Engineer: The target is a ChrR-like cupin domain-containing protein, and the site is a patch of loops bordered by strands and a short helix. The binder is a nanobody, numbered sequentially along its chain.

Target: MSGRDKPELEFHRPSGAWQAPEGAAPGVREQTLAADGSGAHRTALVRWEPGTDTSGSGVVRHDFWEEVYLIEGDMRDLTLGRTFSQGEYACRPPGMPHGPWISDHGVTMLVITYPAADGG

Starting nanobody: QVQLVESGGGMVQPGGSLRLSCAASGFTFSIYLMSWVRRAPGKGPEWVSSIDDDRGEKLYADSVKGRFTISRDNAKNTLYLQMNSLKPEDTALYYCAKINVSSPYGSVDWGQGTQVTVSS

The two are predicted to dock like this:
């Protein structure tokens, strides 16, 4: 079971490298905090450098659940015309459209992703 | 092997109109949200418009609302962008984009683009 579940981790200071995810807009960095063996159940820190603009992806949908907590900074949703900032939380079920985004000042967020329920 | 082929660009005077087409193949076109994204010289990508696969919802960037109309013909696997009242700032390479719903960062497939030049 060990490779199939997220690892057991007590409080610690994350020390992993920040990496540019494949397919992400320029300026997006991530650091995985915990993931199962497949990476489908994953908790990560995500940082967008100031000026990050995800317009190249257009409006995005996922076939998985995504939860996001904004730790620091802000980001503007271009379809909503709204800016969201530190302390705000989003829970996106599969299929929920969101974005694109611009983060003029940069933003750091906690992102949790996991598969849709089987059968759905 | 997703293929997207944009066409219909050209040179036009301010106030003119153009209709862009994007011929799609290699995937089930009718079930995907599709977007138009443009890139002006020396600038990053800018989201223009999206059209939903299930609900027919059409979304537009503020800069094009009221002037551009997105549409699709699922029987022909074709996405369209009707551009009216064109302005010099609409000059750009226009891309048709298909979002990868399994991508956590909104990776897209897109074609080579079609050039729109608006000048007097």
């Amino acid at each position: 079971m060990s490779g199939r579940d997220k690892p057991e981790l007590e409080f610690h200071r994350p020390s992993g490298a920040w990496q540019a995810p494949e397919g992400a807009a320029p300026g997006v960095r991530e650091q995985t905090l915990a993931a199962d063996g497949s990476g489908a159940h994953r908790t990560a820190l995500v940082r967008w450098e100031p000026g990050t603009d995800t317009s190249g992806s257009g409006v995005v949908r996922h076939d998985f659940w995504e939860e996001v907590y904004l730790i620091e900074g802000d980001m503007r949703d271009l379809t909503l015309g709204r800016t969201f900032s530190q302390g705000e939380y989003a829970c996106r079920p599969p299929g929920m459209p969101h974005g694109p985004w611009i983060s003029d000042h940069g933003v750091t967020m906690l992102v949790i992703t996991y598969p849709a329920a089987d059968g759905g | 092997q997703v293929q997207l082929v944009e066409s219909g660009g050209g040179m036009v005077q301010p106030g003119g109109s153009l209709r862009l087409s994007c011929a799609a193949s290699g995937f089930t076109f009718s079930i995907y949200l599709m977007s138009w994204v443009r890139r002006a010289p020396g600038k990053g990508p800018e989201w223009v418009s999206s059209i939903d696969d299930d609900r027919g919802e059409k979304l537009y960037a503020d800069s094009v609302k009221g002037r551009f109309t997105i549409s699709r013909d699922n029987a022909k696997n074709t996405l369209y962008l009707q551009m009216n009242s064109l302005k010099p700032e609409d000059t750009a390479l226009y891309y048709c984009a298909k979002i990868n719903v399994s991508s956590p960062y909104g990776s897209v497939d897109w074609g080579q683009g079609t050039q729109v030049t608006v000048s007097s």

How do they meet?

Analyst: All structures and outcomes here are computed predictions, with no experimental confirmation. The binder's framework W47 lies against target S55, G58, V59, L78, T79 and P100. Binder L33 touches target V59 and R61, and binder D52 forms a salt bridge with that arginine. CDR3 runs along target H62, D63 and F64 and reaches E30.

Engineer: What does P104I in CDR3 do?

Analyst: Predicted binding is reduced. Isoleucine keeps proline's contact with target F64 and adds E66, but binder S102 and S103 lose their hydrogen bonds to target D63 and H62. Proline's ring probably holds the loop in shape.

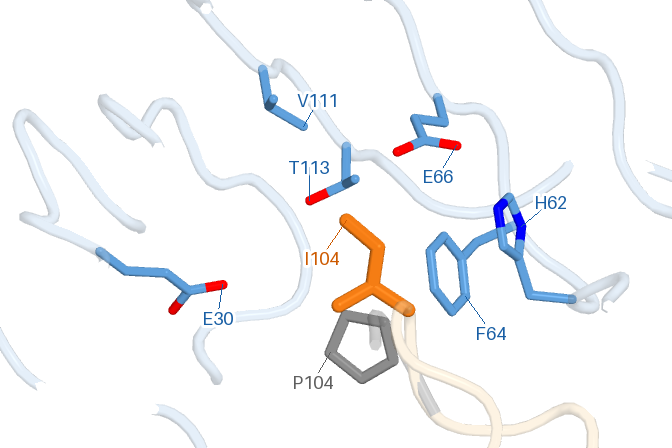
P104I near target H62, F64 and E66, with the old side chain gray, the new one orange and target residues blue. In every panel, a dashed line is a polar contact in that particular model; the text counts only contacts that most of the models share.

Engineer: And S103T, next door?

Analyst: It ranks far below the start. Serine makes a backbone hydrogen bond with target H62, whereas the threonine variant cannot be placed reliably. The extra methyl may hinder the turn.

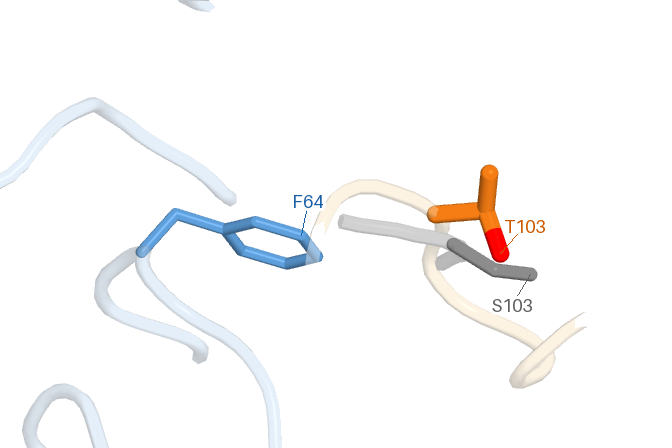
S103T beside target F64.

Engineer: What about D53L in the binder's CDR2?

Analyst: Predicted binding is much weaker. The aspartate only grazes target R61, yet with leucine the docking becomes uncertain. Negative charge near that arginine may help, or aspartate may support CDR2's shape.

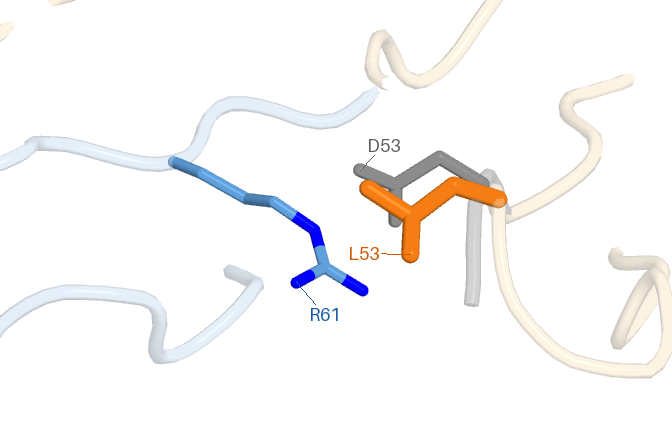
D53L laid onto the earlier pose, near target R61.

Engineer: How does S102G in CDR3 fare?

Analyst: It comes out far behind in the prediction, with no dependable placement. Glycine lacks the hydroxyl that can hydrogen-bond to target D63, and its flexibility may also loosen the loop.

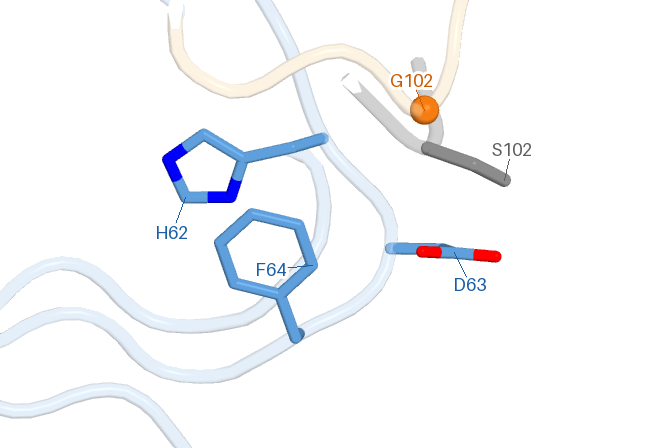
S102G with target H62, D63 and F64.

Engineer: And S35L in CDR1?

Analyst: Predicted binding is sharply reduced. Serine lightly touches target G58 and V59, and the leucine variant has no clear binding position. There may be too little room for a larger side chain.

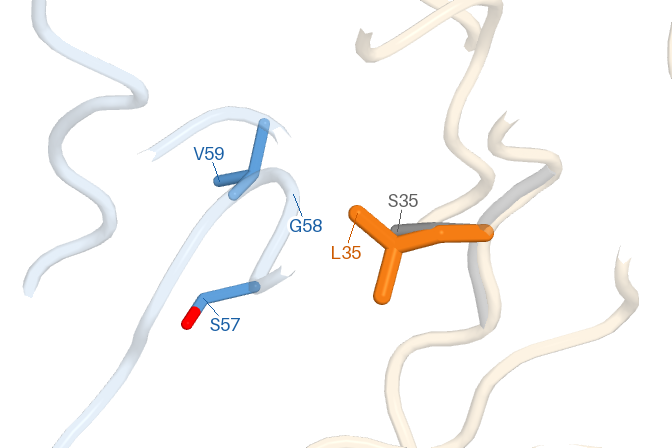
S35L laid onto the earlier pose, by target S57, G58 and V59.

Engineer: What happens with S102N/S107T/V108T, all in CDR3?

Analyst: That trial ranks much lower. The original residues respectively hydrogen-bond to target D63, brush G23 and rest against S57. The new contacts are uncertain, and no single substitution can be blamed.

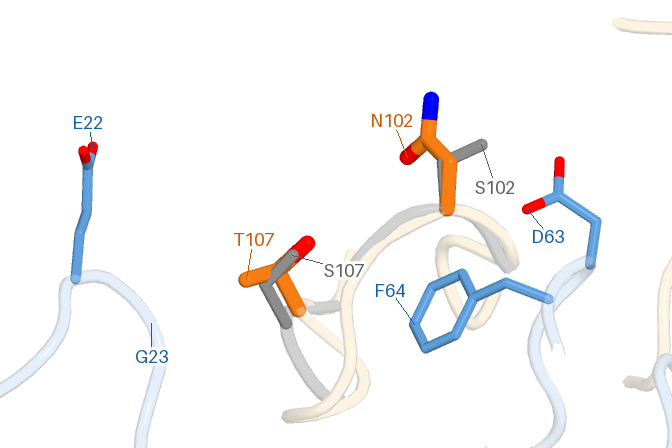
S102N/S107T with target E22, G23, D63 and F64.

Engineer: What does S103V give?

Analyst: Far weaker predicted binding. No trustworthy arrangement replaces the one in which serine bonds to target H62. Valine and threonine both branch close to the backbone, which this turn may tolerate poorly.

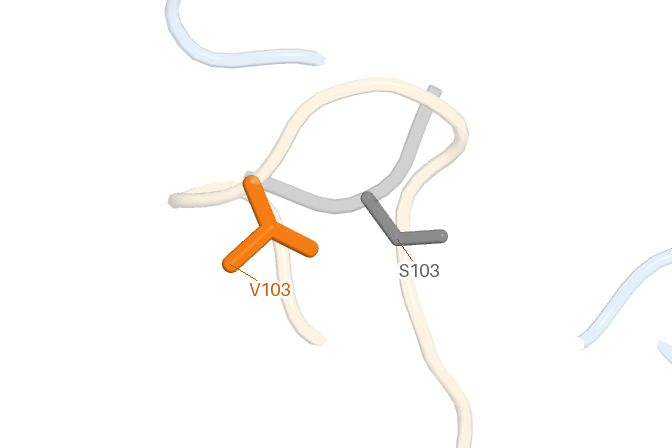
S103V laid onto the earlier pose.

Engineer: And P104L?

Analyst: It falls far behind in the prediction. Proline sits against target F64, while leucine's contacts cannot be established. As with isoleucine, hydrophobic bulk seems a poor replacement for a constrained backbone.

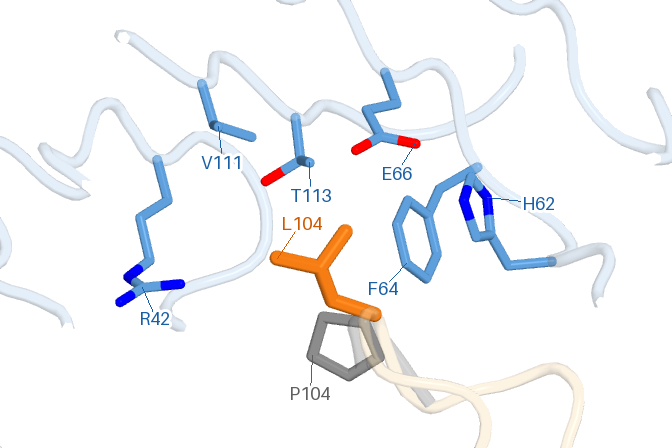
P104L among target H62, F64 and E66.

Engineer: How about L33F/I99T/S107P, spanning CDR1 and CDR3?

Analyst: It ranks lower. Phenylalanine retains target V59 and R61 and adds P97, but threonine only skims target V60, where isoleucine packs. Proline brushes target G23 as serine does. Binder S102 and S103 lose their hydrogen bonds to the target, suggesting that the combination shifts CDR3.

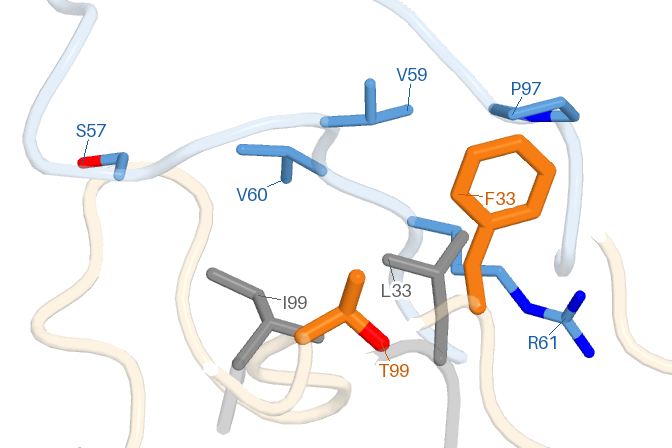
L33F/I99T with target V59, V60, R61 and P97.

Engineer: What of S102D/Y105W/V108I in CDR3?

Analyst: Predicted binding is greatly reduced, and the complex is poorly defined. Binder Y105 nestles against target P21, A24 and V28 and hydrogen-bonds to E30. Tryptophan is bulkier and lacks its hydroxyl, aspartate may repel target D63, and isoleucine may crowd target S57. These effects cannot be separated.

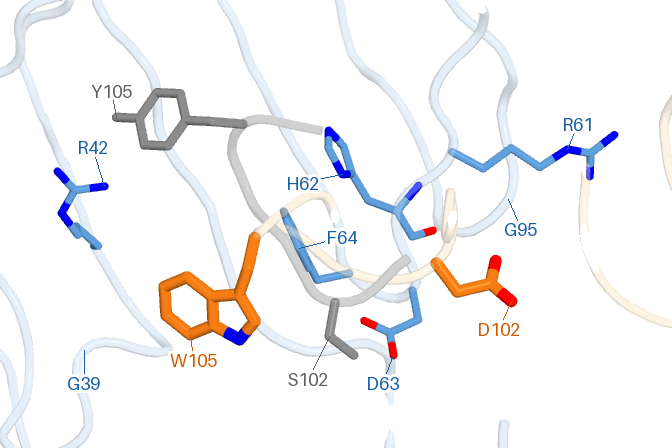
Y105W/S102D laid onto the earlier pose, near target R42, H62 and D63.

Engineer: And Y105V/G106H/V108T, in the same loop?

Analyst: This ranks far lower, without a reliable docking. It removes the aromatic ring and changes both binder G106, whose backbone bonds to target S57, and binder V108, which leans on that serine. Lost packing or crowding could contribute.

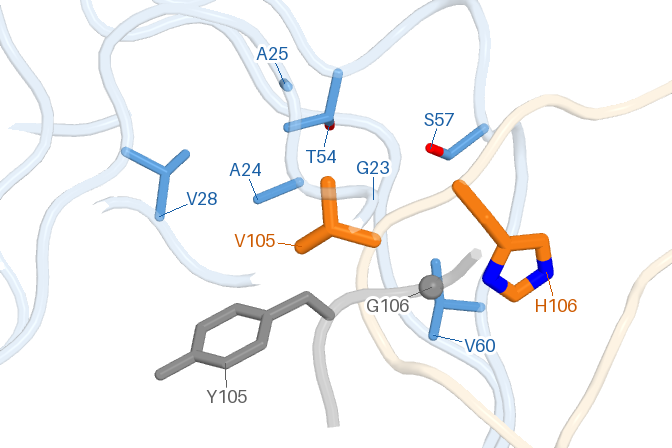
Y105V/G106H with target A24, V28 and S57.

Engineer: What about L59H/V101S/V108N, across CDR2 and CDR3?

Analyst: Predicted binding is much weaker. The original side chains meet target T79, the H62 and D63 pair, and S57, respectively. Making them all polar may cost packing, though the variant's placement is too uncertain to tell.

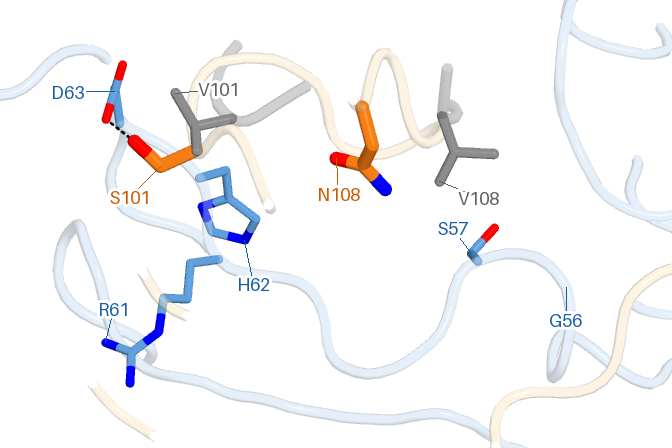
V101S/V108N with target S57, H62 and D63.

Engineer: And S102R/Y105E/G106A in CDR3?

Analyst: It comes out far behind in the prediction, with no settled interface. Plausibly, glutamate repels target E30, arginine is too long beside target D63, or alanine disturbs the backbone bond to target S57. The start remains the running best.

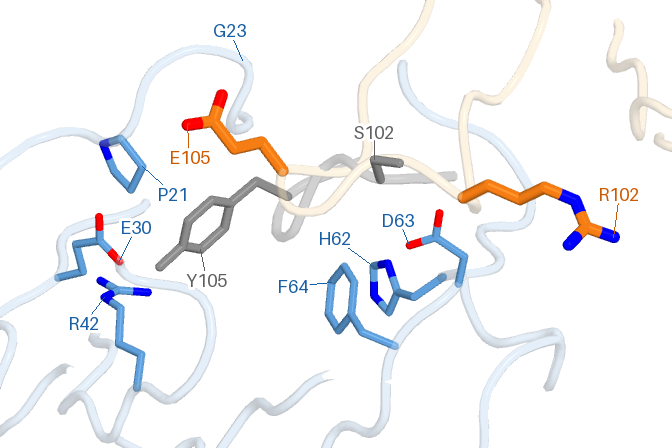
Y105E/S102R laid onto the earlier pose, near target E30, R42 and D63.

Engineer: What does S107A do in that loop?

Analyst: Predicted binding is improved, making this the running best. Serine and alanine both just brush target G23, so the contacts do not explain the gain.

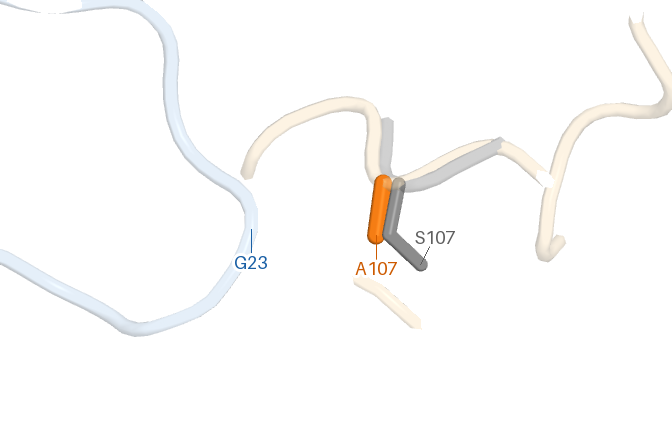
S107A beside target G23.

Engineer: With S107A kept, what about Y32S in CDR1?

Analyst: It ranks higher and is carried forward. Tyrosine has no consistent target contact, while serine lightly touches target R61. Binder I31 gains a backbone hydrogen bond to that arginine, and binder L59 regains its starting contact with target T79. The smaller residue may let CDR1 settle closer.

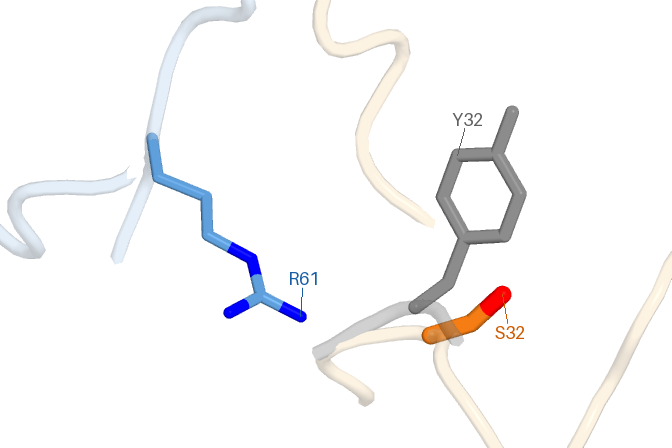
Y32S beside target R61.

Engineer: And I31S/I99N/V101P on top, in CDR1 and CDR3?

Analyst: Predicted binding is stronger, and all three are kept. Binder S31 preserves the backbone bond to target R61. Binder N99 still meets target V60 and adds a hydrogen bond to the R61 backbone. Binder P101 retains valine's contacts with target H62 and D63, including the backbone pairing with D63. Elsewhere, binder D54 comes against target R61, while binder S102 loses its bond to target D63. Asparagine's amide and proline's stiffness may both help, but no substitution is isolated.

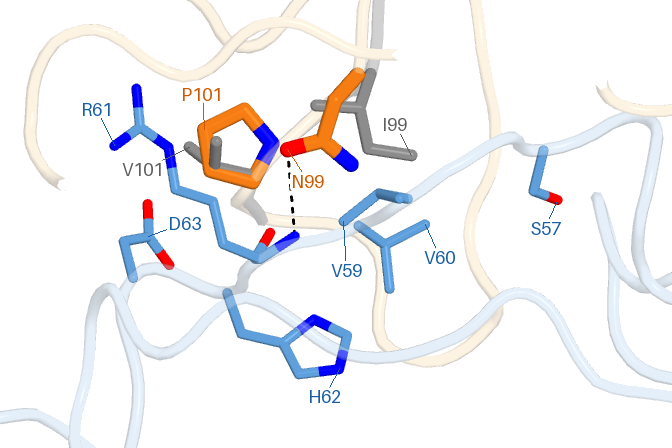
V101P/I99N with target V60, R61, H62 and D63.

Engineer: Which design ranks highest overall?

Analyst: The one carrying I31S/Y32S/I99N/V101P/S107A, which is far ahead of the start in the prediction and has a confidently modelled interface.

Its sequence: QVQLVESGGGMVQPGGSLRLSCAASGFTFSSSLMSWVRRAPGKGPEWVSSIDDDRGEKLYADSVKGRFTISRDNAKNTLYLQMNSLKPEDTALYYCAKNNPSSPYGAVDWGQGTQVTVSS

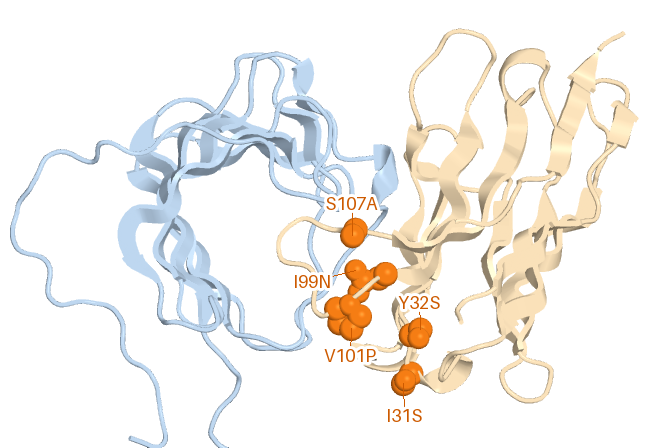
The final complex, with the target pale blue, the binder pale orange and side chains that differ from the start as orange spheres.

Engineer: What does this target want from a binder?

Analyst: The predictions favor hydrophobic cover for target V59, supplied by binder L33, W47 and L59. Around target R61 they favor acidic and hydrogen-bonding partners: salt bridges from binder D52 and D54, the backbone of S31 and the amide of N99.

In CDR3, they favor a constrained loop, with binder P101, S103 and P104 following target H62 through F64. Binder Y105 supplies an aromatic ring for packing and hydrogen bonds to target E30 and R42, while binder G106 and V108 meet target S57, although these three are only changed in combinations. Small side chains suit binder positions 32, 35 and 107.

In the binder, the predictions disfavor leucine at 35 or 53, glycine at 102, branching at 103, and trading P104 for a larger aliphatic residue. Extra contacts do not appear to compensate for disturbing the fit of CDR3.